# Antibody mutations at the surface of BrnT

The target is BrnT, the ribonuclease toxin of a bacterial type II toxin-antitoxin system.

Target sequence: MKNPRLSSSINLKSDRLLEIRAKSEGEPRFLLIGMISEKHWSAVVTYREERIRLISVRRSRKKEVDIYES

Starting Fv, numbered sequentially along each chain: VH: EVQLQESGAELVRPGTSVKMSCKAAGYTFTKYWMGWVKQRPGHGLEWIGDIIAGNGYTNYNEKFKGKATLTADTSSSTAYMQLSSLTSEDSALYYCARHAKLLSIALDYWGQGTLVTVSA VL: DIVMTQSPASLSASVGETVTITCRASENVYDMLTWYQQKQGKSPQLLVYNAKRLAEGVPSRFSGSGSGTQFSLKINSLQPEDFGSYYCQHSASLPLTFGTGTKLEIK

The predicted pose of the binder on its target:
Amino acid sequence: MKNPRLSSSINLKSDRLLEIRAKSEGEPRFLLIGMISEKHWSAVVTYREERIRLISVRRSRKKEVDIYES
Amino acid sequence: EVQLQESGAELVRPGTSVKMSCKAAGYTFTKYWMGWVKQRPGHGLEWIGDIIAGNGYTNYNEKFKGKATLTADTSSSTAYMQLSSLTSEDSALYYCARHAKLLSIALDYWGQGTLVTVSA
Amino acid sequence: DIVMTQSPASLSASVGETVTITCRASENVYDMLTWYQQKQGKSPQLLVYNAKRLAEGVPSRFSGSGSGTQFSLKINSLQPEDFGSYYCQHSASLPLTFGTGTKLEIK
């Protein structure tokens, strides 16, 4: 699944983005938490040759927002 | 510029605990994982675990569970590691090191190390 | 745990020579392989990430290669400041583990 708007807004080295390792078998996956249009979004991604591959995207859960806003 | 300043050397007795600090500057402390690494002569480098400061999420190397406790204080941008029940095997140089994001597990900036010497 | 084995354990070379250090992983680590340089008495420093990418400020005489389970670090035209220890590290799973280390000494 891809969200072109989310993909174009993600700056992996930005201080506005929080990264957590997600549970996975095989290729490592990460949960990215950030803000787009004043809303918190959480994306499950993998990294391949410095490229992001989006696996899923959803609105951030309260716990994830609490971490992001700390 | 990113800087990690660790607390000073510790000379401690077996069976006690020690708590060392790592003060971060030059970046948003709550947006990066802080890792901890043990170095002993002849044993190379061992990853102890890491912590994300905002809510204290931690990952521990199973080898160090029960030995190391990682905490962080966001108001002072300081990460801490406590080592408990010290033995001579805990005598080592301990680094804090920041995980890079895209490479969130690669350690891009390192503190100068805290030397812990456990002596009877 | 994924075991990271470096070869050689130590290496003597002269300024101007080209050397290659290898790192083997016991399991697939994809391209999630990092190289660190540690000069005597100093902290480790990030040298190469994602197997092949040079960290900022690292001279182009360094190059990383490999994927999966076999990786190499090559240093062309050694300079006096290149002597020290080199460690690989995988980040494909927890725990993160480091290679056994390679000490590069001046001949």

All structures and binding outcomes described here are computed, and none has been measured.

## CDR-H3 and the light-chain loops

The first candidate combines VH K101P, VH S104T and VL L94R. In the starting design, VH Lys101 packs against target Leu12 and hydrogen-bonds to the backbone of Ser14 and Leu17. VH Ser104 touches and hydrogen-bonds to target Glu19, and VL Leu94 rests on target Arg21. The candidate is predicted to perform worse than its parent, and no reliable pose emerges. Placing an arginine beside target Arg21 may cause repulsion, but the three effects cannot be separated.

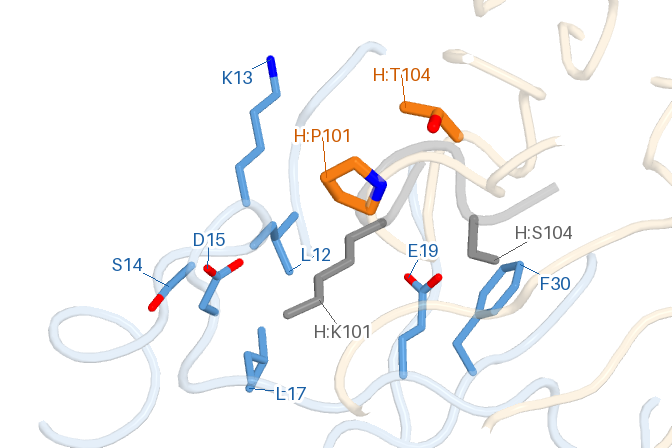
VH K101P and S104T are laid onto the parent's pose near target Leu12, Ser14, Leu17 and Glu19, with old side chains gray, new ones orange and target residues blue. These views use one predicted model apiece and draw its polar contacts as dashes; only those that persist from model to model count as bonds in the text.

VL Y30D replaces a CDR-L1 tyrosine that lies against target Glu27 and Pro28. The modelled interaction suffers, and the complex cannot be placed with confidence. Aspartate probably gives up the ring's broad packing surface while bringing a negative charge close to the target's glutamate.

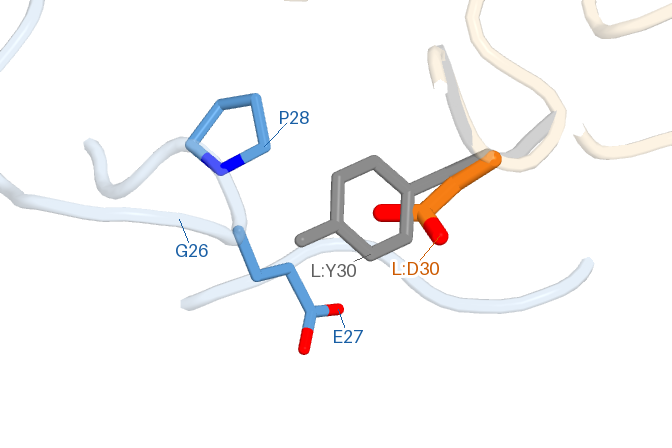
VL Y30D is superimposed on the parent's pose beside target Gly26, Glu27 and Pro28.

## CDR-H2 and the flanks of the site

VH N55K changes an asparagine that packs against target Ile67. In silico, this mutation should raise affinity, and the candidate becomes the parent. The lysine itself only grazes target Ser70. Elsewhere, VH Lys101 gains contact with target Glu19, and VL Arg53 bonds to the backbone of target Glu50. VH Thr30 loses its hydrogen bond to target Ser70, and VH Lys31 leaves target Leu18. A positive charge may suit the target's acidic C-terminal end, although the contacts offer no clear explanation.

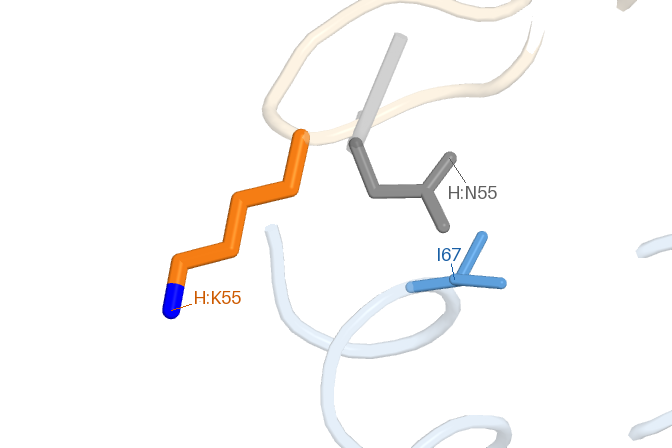
VH N55K is shown with target Ile67.

VH I52W enlarges the CDR-H2 side chain that sits on target Leu18. In predicted binding, the parent holds a large advantage, and the candidate has no dependable pose. The indole ring is plausibly too bulky for a space that accommodates isoleucine.

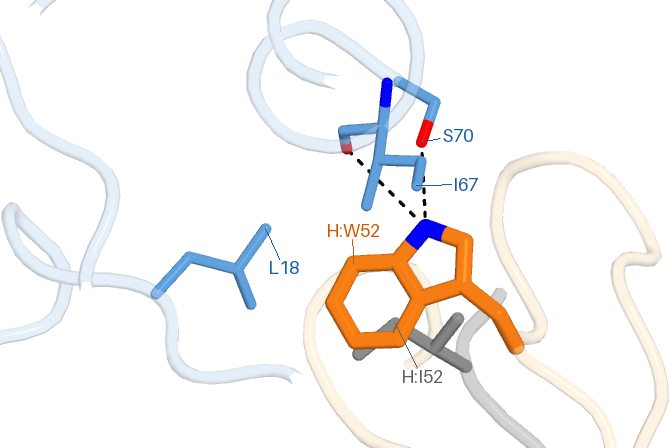
VH I52W appears with target Leu18, Ile67 and Ser70.

The next candidate carries VH I52T, VL D31E and VL R53G. Besides the contact of VH Ile52 with target Leu18, these mutations involve the hydrogen bonds of VL Asp31 and Arg53 to the backbone of target Glu49 and Glu50, respectively. The candidate is predicted to perform worse than the parent, and its pose is uncertain. Threonine offers less hydrophobic surface and glycine removes the arginine side chain altogether, so either could contribute.

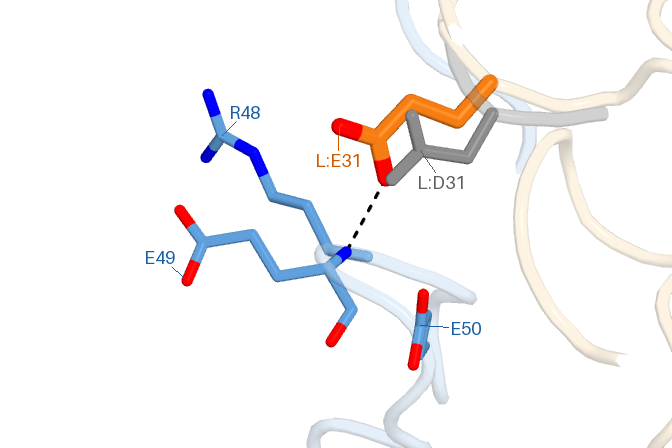
VL D31E is shown beside target Arg48, Glu49 and Glu50.

## CDR-L3 and the heavy-chain loops

VH K101S is tested with VL S91V and L94E. In the parent, VH Lys101 bonds to the backbone of target Ser14 and Leu17 and packs against Leu17 and Glu19. VL Ser91 makes a main-chain hydrogen bond to target Arg21, which VL Leu94 also touches. The computed interaction suffers greatly, leaving no trustworthy pose. Glutamate might seem a natural partner for Arg21, yet any attraction evidently fails to offset the combined changes.

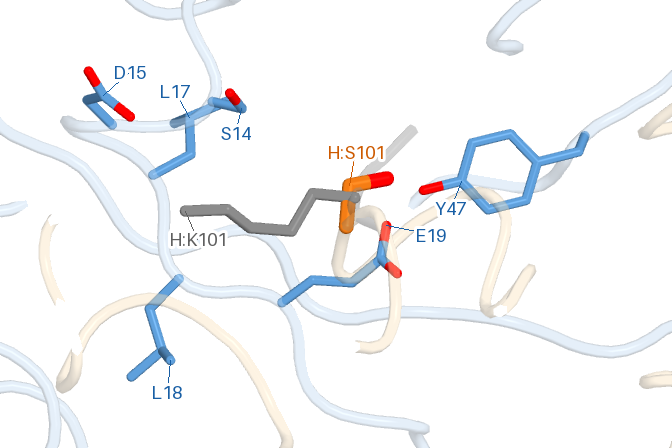
VH K101S is laid onto the parent's pose among target Ser14, Asp15, Leu17 and Glu19.

VL A92S alters a CDR-L3 residue whose backbone hydrogen-bonds to target Arg21. In silico, it should leave affinity about the same, and the parent is retained. Serine keeps the bond and adds contact with target Pro28. Because the bond comes from the main chain, either small residue can presumably supply it.

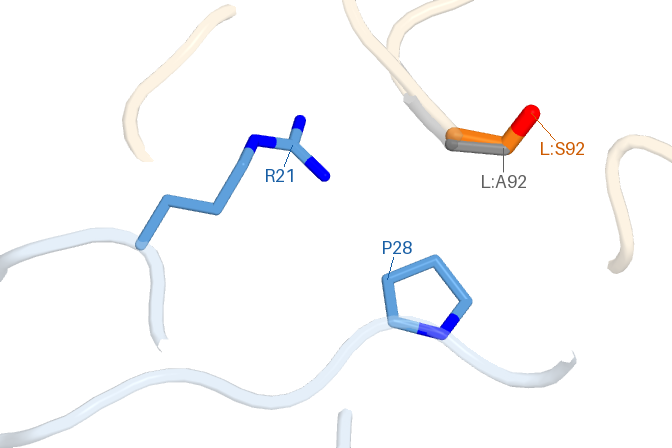
VL A92S is drawn with target Arg21 and Pro28.

VH T30N replaces a CDR-H1 threonine that only brushes target Leu18 and Ser70. Predicted binding is essentially a tie, so the mutation is not carried forward. Asparagine does form a hydrogen bond to the backbone of target Ser70, but at the edge of the site such a bond may be worth little more than one to water.

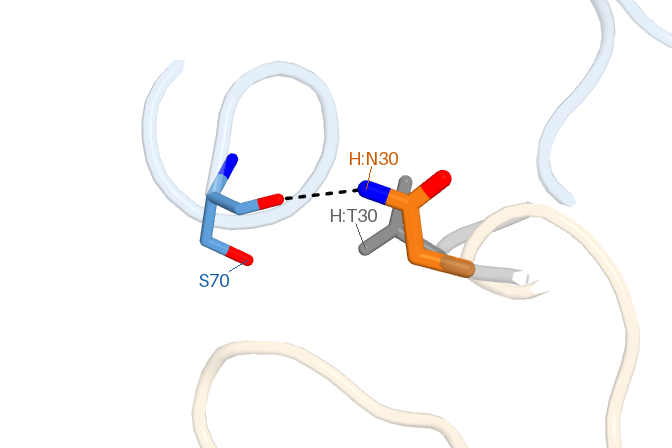
VH T30N is shown next to target Ser70.

VH K101R keeps the positive charge of the lysine that bonds to the backbone of target Ser14 and Leu17 and lies against Glu19. The candidate is predicted to perform worse than the parent and yields no convincing pose. Charge alone is apparently insufficient here, and the broader guanidinium group may fit poorly against the target's loop.

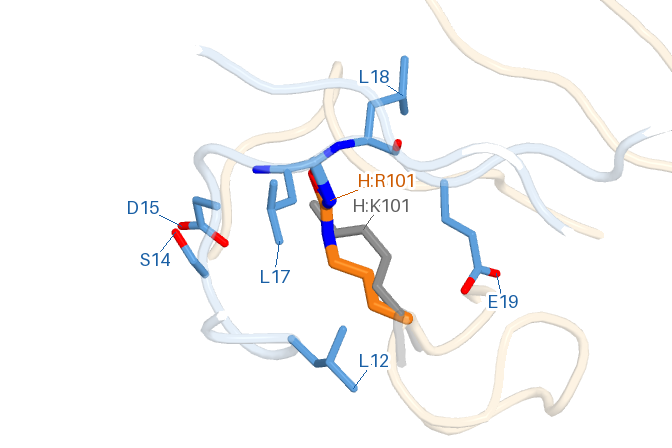
VH K101R appears among target Ser14, Asp15, Leu17 and Glu19.

VL L96F changes a CDR-L3 leucine in marginal contact with target Arg21. The modelled interaction suffers, with no well-defined pose. An aromatic ring can stack against arginine, but here it may instead crowd the neighbouring antibody loops.

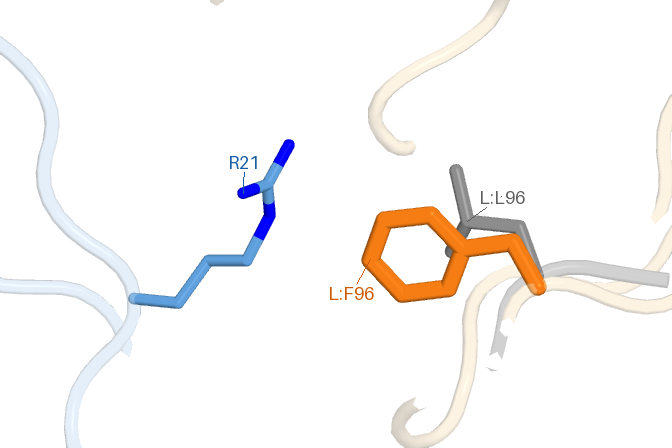
VL L96F is shown with target Arg21.

## CDR-H3 and the surface around target Leu17 and Tyr47

Three VH mutations, Y32H, K101P and S104A, are introduced together. VH Tyr32 hydrogen-bonds to target Asp15, VH Lys101 holds the backbone of target Ser14 and Leu17, and VH Ser104 scarcely reaches target Tyr47. In silico, the combination should raise affinity substantially, and it becomes the parent.

The new histidine packs against target Asp15, the proline against Leu17 and the alanine against Tyr47. VH Leu102 gains a backbone hydrogen bond to target Tyr47, VH Lys55 gains one to Ser70, and VH Lys31 meets Arg16. VH Leu102 also leaves target Leu12, and VL Met32 leaves Pro28. A stiffer, less polar CDR-H3 may sit better on this hydrophobic patch. No single mutation can be credited, however, and K101P also occurs, with different partners, in the unfavorable first candidate.

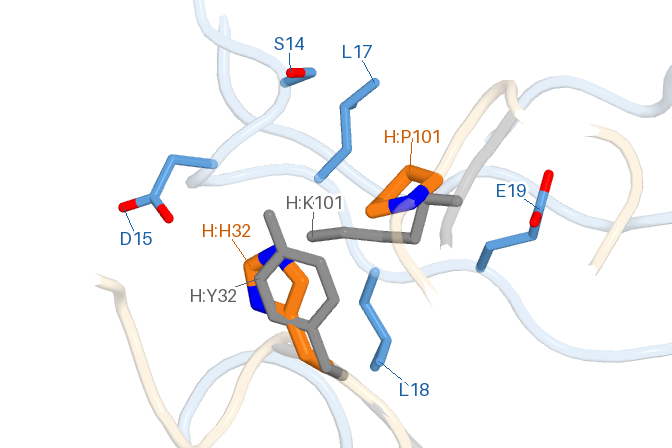
VH K101P and Y32H are shown with target Ser14, Asp15, Leu17 and Glu19.

VH P101R replaces the proline that now rests on target Leu17. In predicted binding, the advantage goes to the parent by a wide margin, and no reliable pose is found. Arginine has now fallen short of both lysine and proline, which suggests that its bulk is unwelcome. Losing proline's constraint on the backbone may add to the cost.

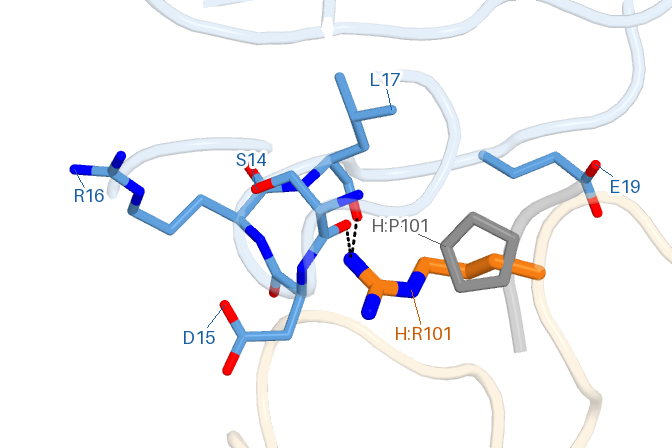
VH P101R is drawn near target Ser14, Asp15, Arg16, Leu17 and Glu19.

Another candidate joins VH P101F and L102N with VL S93W. VH Pro101 touches target Leu17, while VH Leu102 packs among target Leu17, Leu32 and Ile52 and bonds through its backbone to Tyr47. VL Ser93 only skims target Arg21. The candidate is predicted to perform far worse than the parent, and its placement is unresolved. A polar amide in a hydrophobic pocket is a plausible cause, as is either added ring.

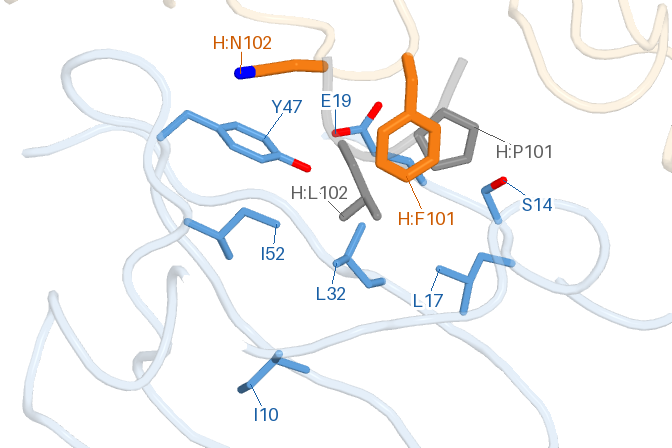
VH L102N and P101F appear with target Leu17, Leu32, Tyr47 and Ile52.

## CDR-L1 and the target's acidic loops

VH Y27R is combined with VL Y30P and S91D. VH Tyr27 makes slight contact with target Asp15. VL Tyr30 covers target Gly26, Glu27 and Pro28 and bonds to the Glu27 backbone, while the main chain of VL Ser91 bonds to target Arg21. The computed interaction suffers severely, and no pose is credible. Removal of the VL Tyr30 ring may contribute, consistent with Y30D, though the other mutations could also disturb their loops.

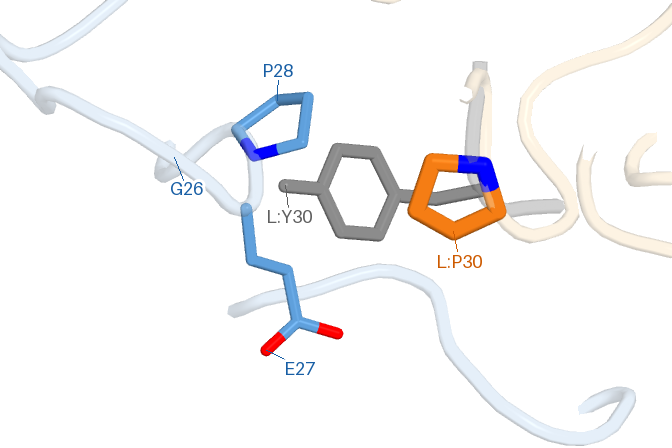
VL Y30P is overlaid on the parent's pose beside target Gly26, Glu27 and Pro28.

VH L102P is tested with VL Y30F and D31E. VH Leu102 occupies its hydrophobic pocket and VL Tyr30 covers the target's Glu27 loop, while VL Asp31 touches target Arg48 and bonds to the Glu49 backbone. In silico, these mutations should lower affinity sharply.

The glutamate preserves the aspartate's contacts, and the phenylalanine keeps the packing but loses the hydrogen bond. The proline touches target Leu12, Tyr47 and Ile52, giving up Leu17, Leu32 and the backbone bond to Tyr47. Smaller shifts occur around target Asp15 and Ser70. Proline's short ring and missing amide hydrogen could explain much of the decline, but its effect is not isolated.

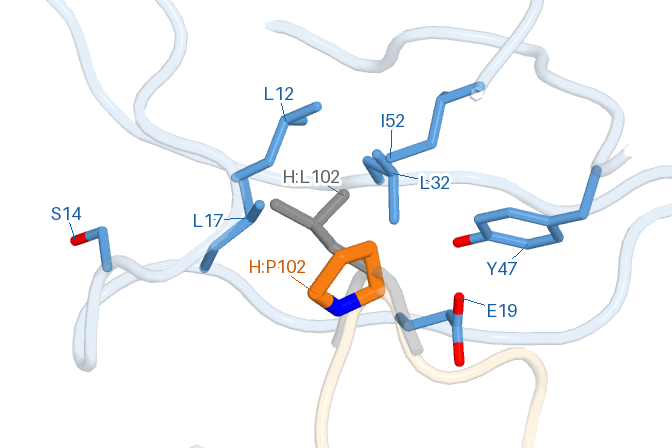
VH L102P is shown among target Leu12, Leu17, Leu32, Tyr47 and Ile52.

VL D31Y changes the same aspartate, which lies against target Arg48 and bonds to the Glu49 backbone. Predicted binding favors the candidate, and the mutation is kept. Tyrosine forgoes the hydrogen bond and packs against both target residues. VL Lys52 shifts from target Glu50 to Glu49, and VL Arg53 no longer packs on Glu50. The gain plausibly comes from adding a broad ring while removing a negative charge near two glutamates.

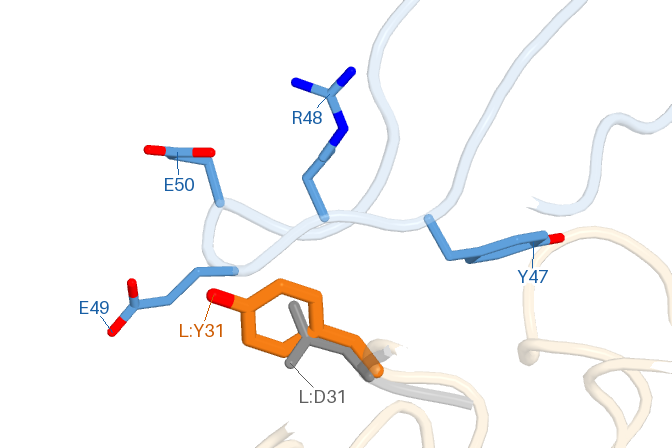
VL D31Y appears with target Tyr47, Arg48, Glu49 and Glu50.

## The interface as a whole

The best design carries VH Y32H, N55K, K101P and S104A together with VL D31Y. It is predicted to bind far better than the starting Fv, with moderate confidence in the modelled interface.

Final sequence: VH: EVQLQESGAELVRPGTSVKMSCKAAGYTFTKHWMGWVKQRPGHGLEWIGDIIAGKGYTNYNEKFKGKATLTADTSSSTAYMQLSSLTSEDSALYYCARHAPLLAIALDYWGQGTLVTVSA VL: DIVMTQSPASLSASVGETVTITCRASENVYYMLTWYQQKQGKSPQLLVYNAKRLAEGVPSRFSGSGSGTQFSLKINSLQPEDFGSYYCQHSASLPLTFGTGTKLEIK

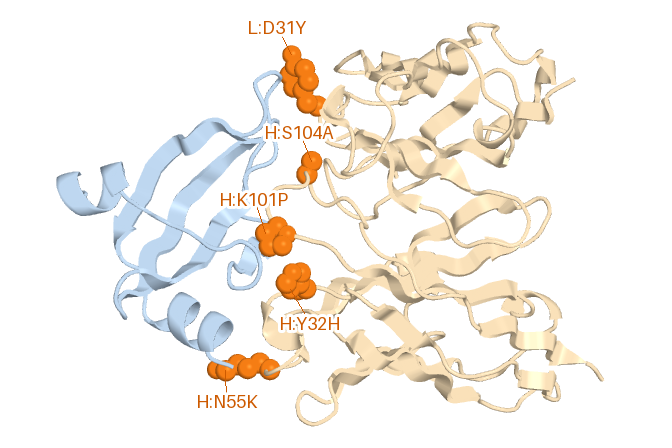
The final complex shows the target in pale blue and the antibody in pale orange, with side chains that differ from the start as orange spheres.

The predictions favor a compact, nonpolar CDR-H3, with VH Pro101 on target Leu17, VH Leu102 among target Leu17, Leu32 and Ile52, and VH Ala104 on target Tyr47, although the evidence comes largely from combined mutations. They also favor a medium-sized aliphatic residue at VH 52 against target Leu18, and lysine over asparagine at VH 55 near the target's C-terminus.

On the light chain, the models prefer tyrosines at VL 30 and 31, covering target Gly26 to Pro28 and Arg48 to Glu49. VL Lys52 and Arg53 complement the target's Glu49 loop, while the backbone of VL 91 and 92 holds target Arg21. Conservative changes at VH 30 and VL 92 make little predicted difference. The predictions argue against arginine at VH 101, large rings at VH 52 or VL 96, and aspartate at VL 30 or 31, where the target is already acidic.